Student: The target is a Burkholderiales Immunity protein 35 domain-containing protein. Its site mixes greasy side chains, which favor burial, with charged groups and loop backbone, which need water or a polar partner. How does an antibody Fv accommodate both?

Target sequence: MDFSKARRIAEAWVDIVTESNSELDRDLTITKPYGWMFCWNSKKFLADRTVEENALVGNVPIFIDRVNGELLCVGPFGLAGPRGVHWFAEYEASIPPARLLMTPEQPHWES

Starting Fv: VH: EVQLVQSGAEVKKPGSSVKVSCKASGGTFNTKGISWVRQAPGQGLEWMGAIIGINGYPNYAQKFQGRVTITADESTSTAYMELSSLRSEDTAVYYCARLLRFFTLMGYWGQGTLVTVSS VL: NFMLTQPHSVSESPGKTVTISCTRSSGDIGDDYVQWYQQRPGSAPTTVIYEDTKRRSGVPDRFSGSIDSSSNSASLTISGLKTEDEADYYCQSVLGDDQIIIFGGGTKLTVL

Tutor: All the structures and binding changes here are computed predictions, with nothing measured. Antibody residues are marked heavy or light, and numbering runs sequentially along each chain.

Student: Heavy Thr28 in CDR-H1 grazes target Glu53, and heavy Ile52 in CDR-H2 rests against target Pro76 and Phe77. Is heavy T28S with I52V positive, negative or null for affinity?

Tutor: Null, by prediction, so the starting design stays. Serine still grazes Glu53, while the shorter valine keeps Phe77 and loses Pro76, apparently at little cost.

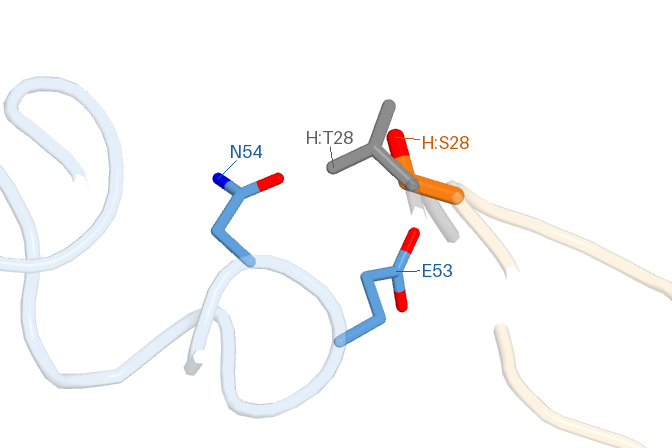
Heavy T28S beside target Glu53 and Asn54, with the old side chain gray, the new one orange and target residues blue. Only one of the repeated predictions is pictured each time, with dashes for its possible hydrogen bonds; the text follows the consensus of the predictions, so the two can differ.

Student: Heavy Gly33 skims target Val57, light Asp32 hydrogen-bonds to target His86, and light Val94 contacts target Phe77. Would heavy G33D with light D32N and V94F disrupt binding?

Tutor: Yes, predicted binding suffers. No reliable pose emerges, so crowding by the larger aspartate or phenylalanine is only a guess.

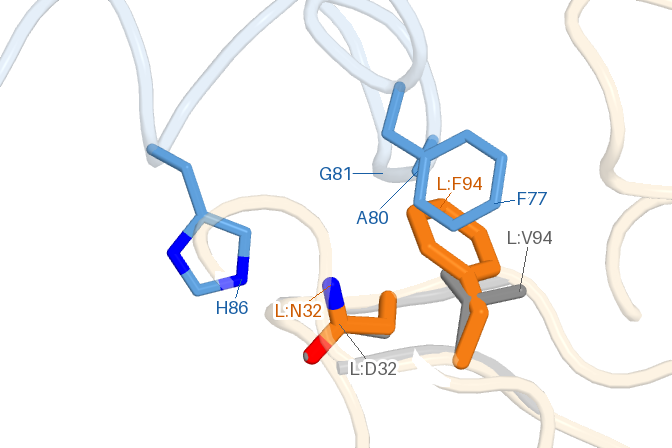
Light D32N and V94F, laid onto the earlier pose, with target Phe77 and His86.

Student: Heavy Tyr108 hydrogen-bonds to target Glu52, and light Arg56 forms a salt bridge with it. Where does heavy Y108K with light R56K rank?

Tutor: About level with the best design so far in predicted binding, and it is not kept. Either lysine might pair with the glutamate, but their placement is uncertain.

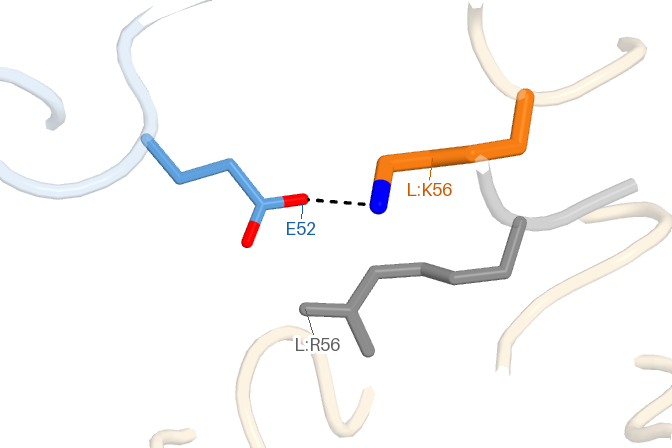
Light R56K with target Glu52.

Student: How do you rate heavy K32V with light D32G and Y33L? Heavy Lys32 brushes target Val57. In CDR-L1, light Asp32 holds target His86, while light Tyr33 lies along target Ala80, Gly81 and Pro82, bonding backbone to backbone with Ala80.

Tutor: Negative for predicted affinity, with the pose unresolved. Glycine removes a hydrogen-bonding side chain and leucine a flat ring, either of which could hurt.

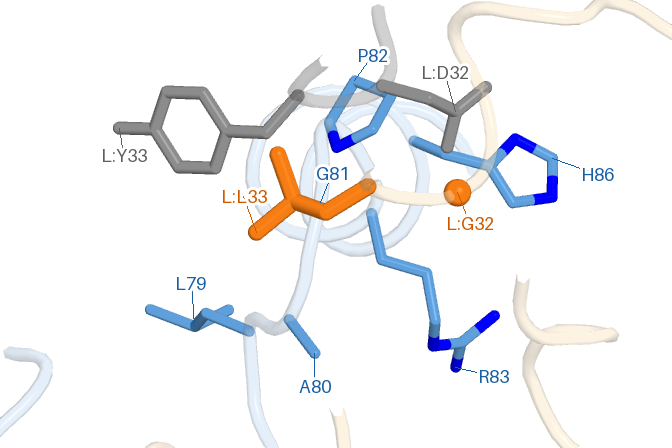
Light Y33L and D32G with target Ala80, Gly81, Pro82 and His86.

Student: Light Gln99 in CDR-L3 leans on target Phe77. Would light Q99F alone disrupt binding?

Tutor: Yes, binding is expected to weaken. Pairing aromatic rings sounds attractive, but a rigid ring may not fit where a flexible polar chain does. There is no dependable geometry to confirm that.

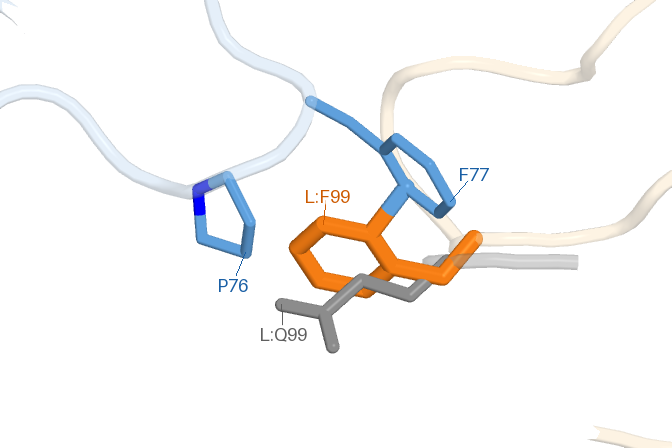
Light Q99F with target Pro76 and Phe77.

Student: Where does heavy G33A with light R56I rank? The glycine skims target Val57, and the arginine pairs with target Glu52.

Tutor: Below the best design so far, computationally, and without a trustworthy pose. Isoleucine cannot form the salt bridge and alanine may crowd a tight spot, but this mutant cannot separate those effects.

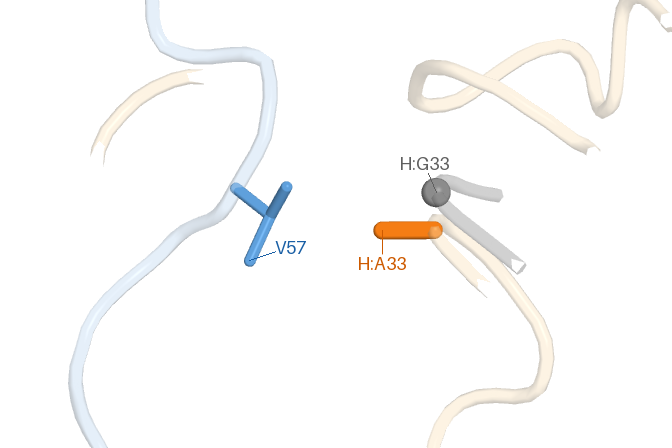
Heavy G33A with target Val57.

Student: Rate heavy N55R with light Q99L. Heavy Asn55 in CDR-H2 has no lasting target contact, and light Gln99 meets target Phe77.

Tutor: Negative, the prediction says, and the contacts are unclear. Alongside light Q99F, it hints that a purely hydrophobic side chain suits this position poorly, though the arginine could also be responsible.

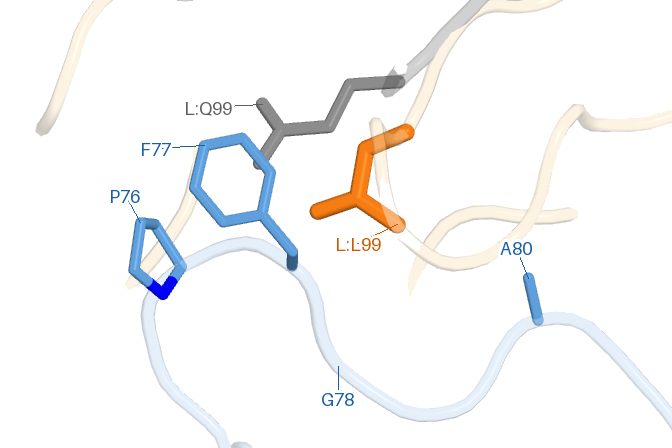
Light Q99L with target Pro76, Phe77 and Ala80.

Student: Would light D32N by itself disrupt binding? The aspartate both touches and hydrogen-bonds to target His86.

Tutor: Yes, modelled binding weakens, so the starting design still stands. The pose is uncertain, but asparagine is nearly the same size, suggesting that its neutral amide partners His86 less well. This mutation could also account for the earlier loss in the mutant containing it.

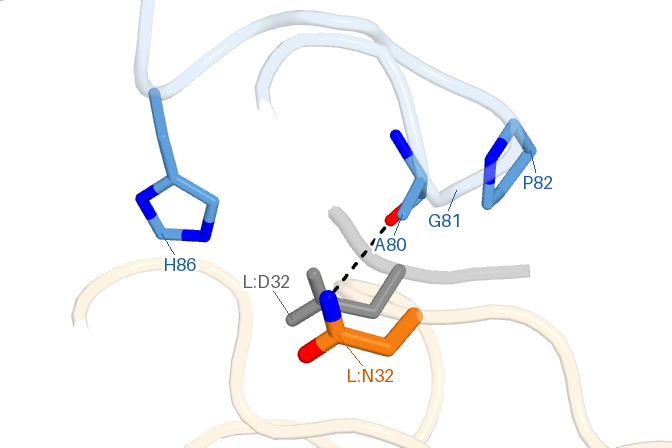
Light D32N with target Ala80, Gly81, Pro82 and His86.

Student: Heavy Leu105 in CDR-H3 makes no steady contact, while light Leu95 and Ile100 in CDR-L3 only graze target Phe77. How does heavy L105A with light L95I and I100N rank?

Tutor: Above the best design so far in predicted binding, so all three carry forward. Of the new residues, only the asparagine even brushes Phe77. Elsewhere, heavy Thr28 gains target Asn54, and heavy Phe103 trades target Phe77 for Val60. Heavy Val2 and Phe102 lose target Glu53 and Pro61, respectively. The loops may settle differently, but direct contacts do not explain the gain.

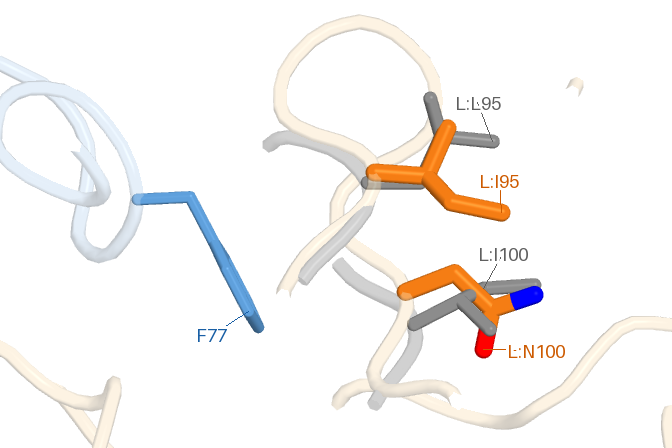
Light I100N and L95I with target Phe77.

Student: In this design's CDR-H2, heavy Gly53 skims target Gly58, and heavy Ile54 sits against target Trp40 and Val60. How do you rate heavy G53N with I54P?

Tutor: Null for expected affinity, so neither is kept. Asparagine grazes target Pro76, and proline retains Val60 without Trp40, suggesting some tolerance here.

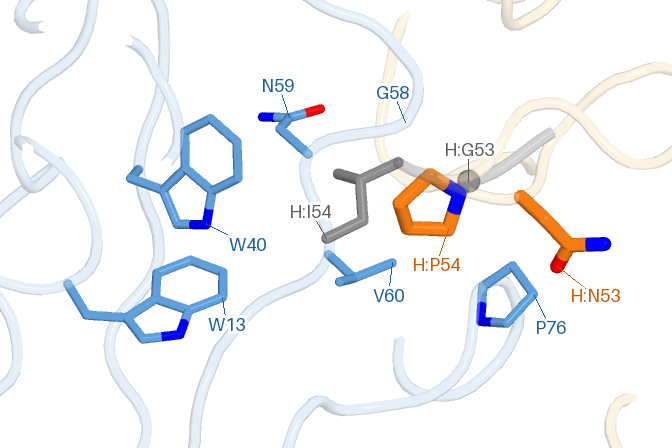
Heavy I54P and G53N with target Trp40, Gly58, Val60 and Pro76.

Student: Heavy Thr104 in CDR-H3 rests on target Ala80. Would heavy T104P disrupt binding?

Tutor: No, it enhances predicted binding and is kept. Proline still rests on Ala80, while heavy Val2 regains target Glu53 and heavy Phe103 leaves target Val60. Proline restricts the backbone and replaces a hydroxyl-bearing side chain with a nonpolar ring, so it may steady the loop against the alanine.

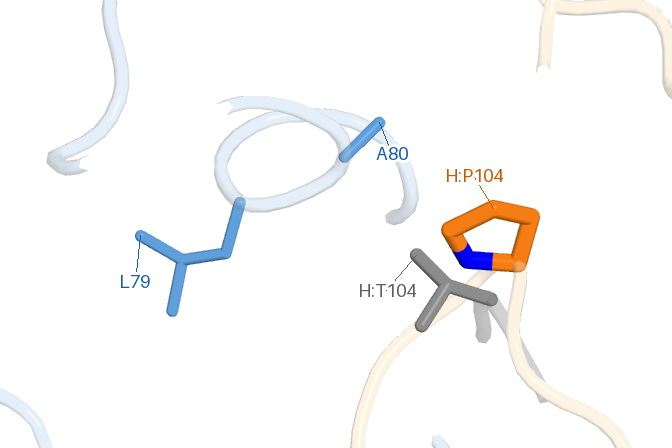
Heavy T104P with target Leu79 and Ala80.

Student: Where does light D32Y with Q99K rank? The aspartate still hydrogen-bonds to target His86, and the glutamine still meets target Phe77.

Tutor: Above the best design so far, as modelled, and both carry forward. Tyrosine keeps the hydrogen bond and packing with His86, and lysine lies against Phe77. Heavy Thr28 gains a hydrogen bond to target Asn54 and light Asp31 contacts target Val85, while heavy Ile52 loses Phe77. Tyrosine may offer a broader surface than asparagine, and lysine resembles glutamine in having a flexible stem and polar tip. Neither can be credited alone.

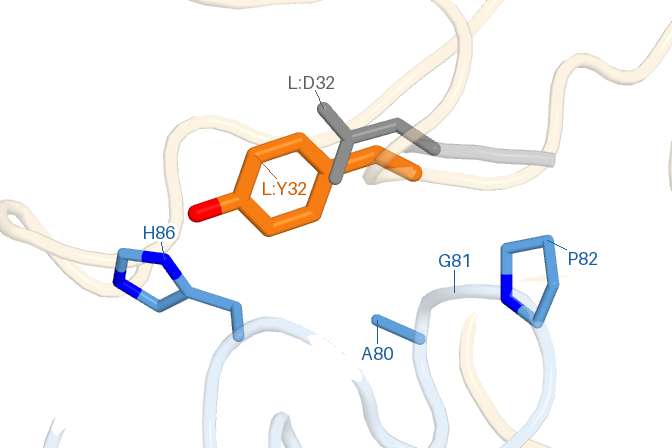
Light D32Y with target Ala80, Gly81, Pro82 and His86.

Student: Rate light Y32D with K99E, changing those same partners of target His86 and Phe77.

Tutor: Negative for computed affinity, so tyrosine and lysine stay. Both new residues keep those contacts, though heavy Phe102 loses target Leu28. Added negative charge may suit this acidic target poorly, but charge cannot be the whole story, since light D32N also fares badly.

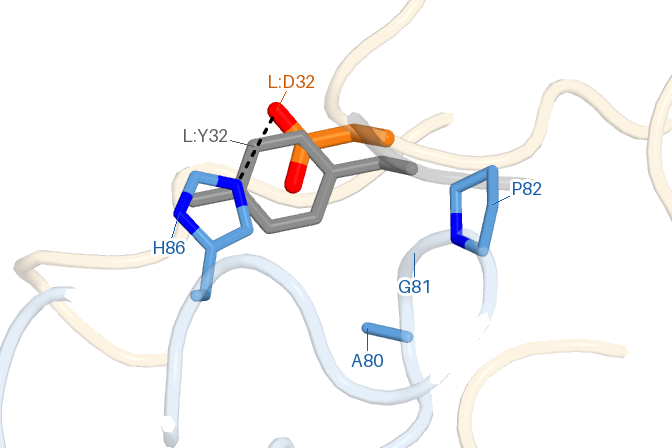
Light Y32D with target Ala80, Gly81, Pro82 and His86.

Student: Heavy Met106 in CDR-H3 has no stable target contact, and light Arg56 in CDR-L2 bridges to target Glu52. Would heavy M106L with light R56H disrupt binding?

Tutor: No, predicted binding improves, and both are kept. Neither new residue steadily touches the target, so that salt bridge is gone. Heavy Phe29 gains target Leu56, heavy Ile52 regains target Phe77, and light Asp31 gains a backbone hydrogen bond to target His86. Heavy Thr28 and Arg98 lose hydrogen bonds to target Asn54 and Ala55, and light Val94 leaves Phe77. The benefit looks indirect and could come from either mutation.

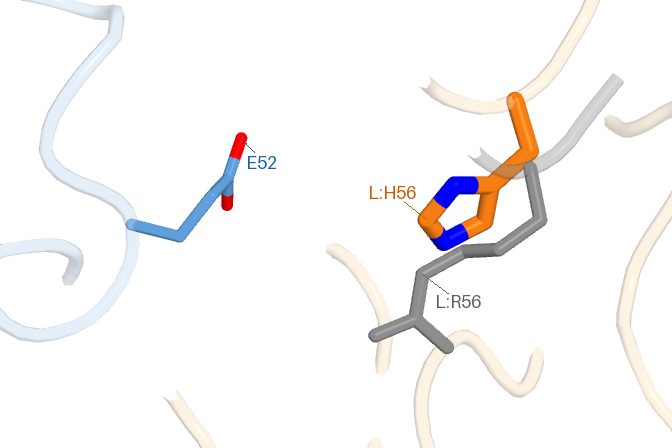
Light R56H with target Glu52.

Student: Which design is best overall?

Tutor: The one carrying heavy T104P, L105A and M106L with light D32Y, R56H, L95I, Q99K and I100N. It is predicted to bind far better than the start, with a confidently modelled interface.

Its sequence: VH: EVQLVQSGAEVKKPGSSVKVSCKASGGTFNTKGISWVRQAPGQGLEWMGAIIGINGYPNYAQKFQGRVTITADESTSTAYMELSSLRSEDTAVYYCARLLRFFPALGYWGQGTLVTVSS VL: NFMLTQPHSVSESPGKTVTISCTRSSGDIGDYYVQWYQQRPGSAPTTVIYEDTKRHSGVPDRFSGSIDSSSNSASLTISGLKTEDEADYYCQSVIGDDKNIIFGGGTKLTVL

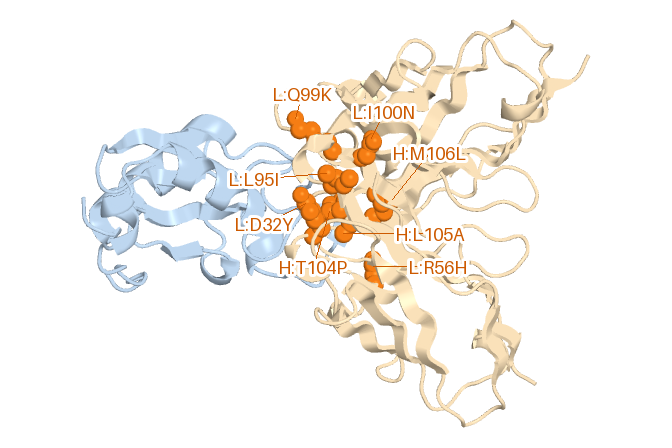
The whole final complex, with the target pale blue, the binder pale orange and side chains that differ from the start as orange spheres.

Student: What does this target want from a binder?

Tutor: The predictions favor a largely nonpolar CDR-H3 surface: heavy Leu99 on target Val57, heavy Phe102 against target Leu28, Cys39 and Leu79, and heavy Phe103 joining heavy Ile52 on target Phe77. Proline at heavy 104, against target Ala80, is the only gain traced to a single mutation.

Around that, they favor polar partners. Heavy Arg101 and Tyr108 engage target Glu52, so light Arg56 appears dispensable. Light Tyr33 covers target Gly81 and Pro82 and bonds to the Ala80 backbone. Light Tyr32 against target His86, without its hydrogen bond in the final model, is favored together with a flexible, positive light Lys99 against target Phe77.

They disfavor asparagine at light 32, phenylalanine at light 99, and acids at both together. Leucine at light 99 and replacements for heavy Gly33 are also suspect, though those appear only alongside other mutations.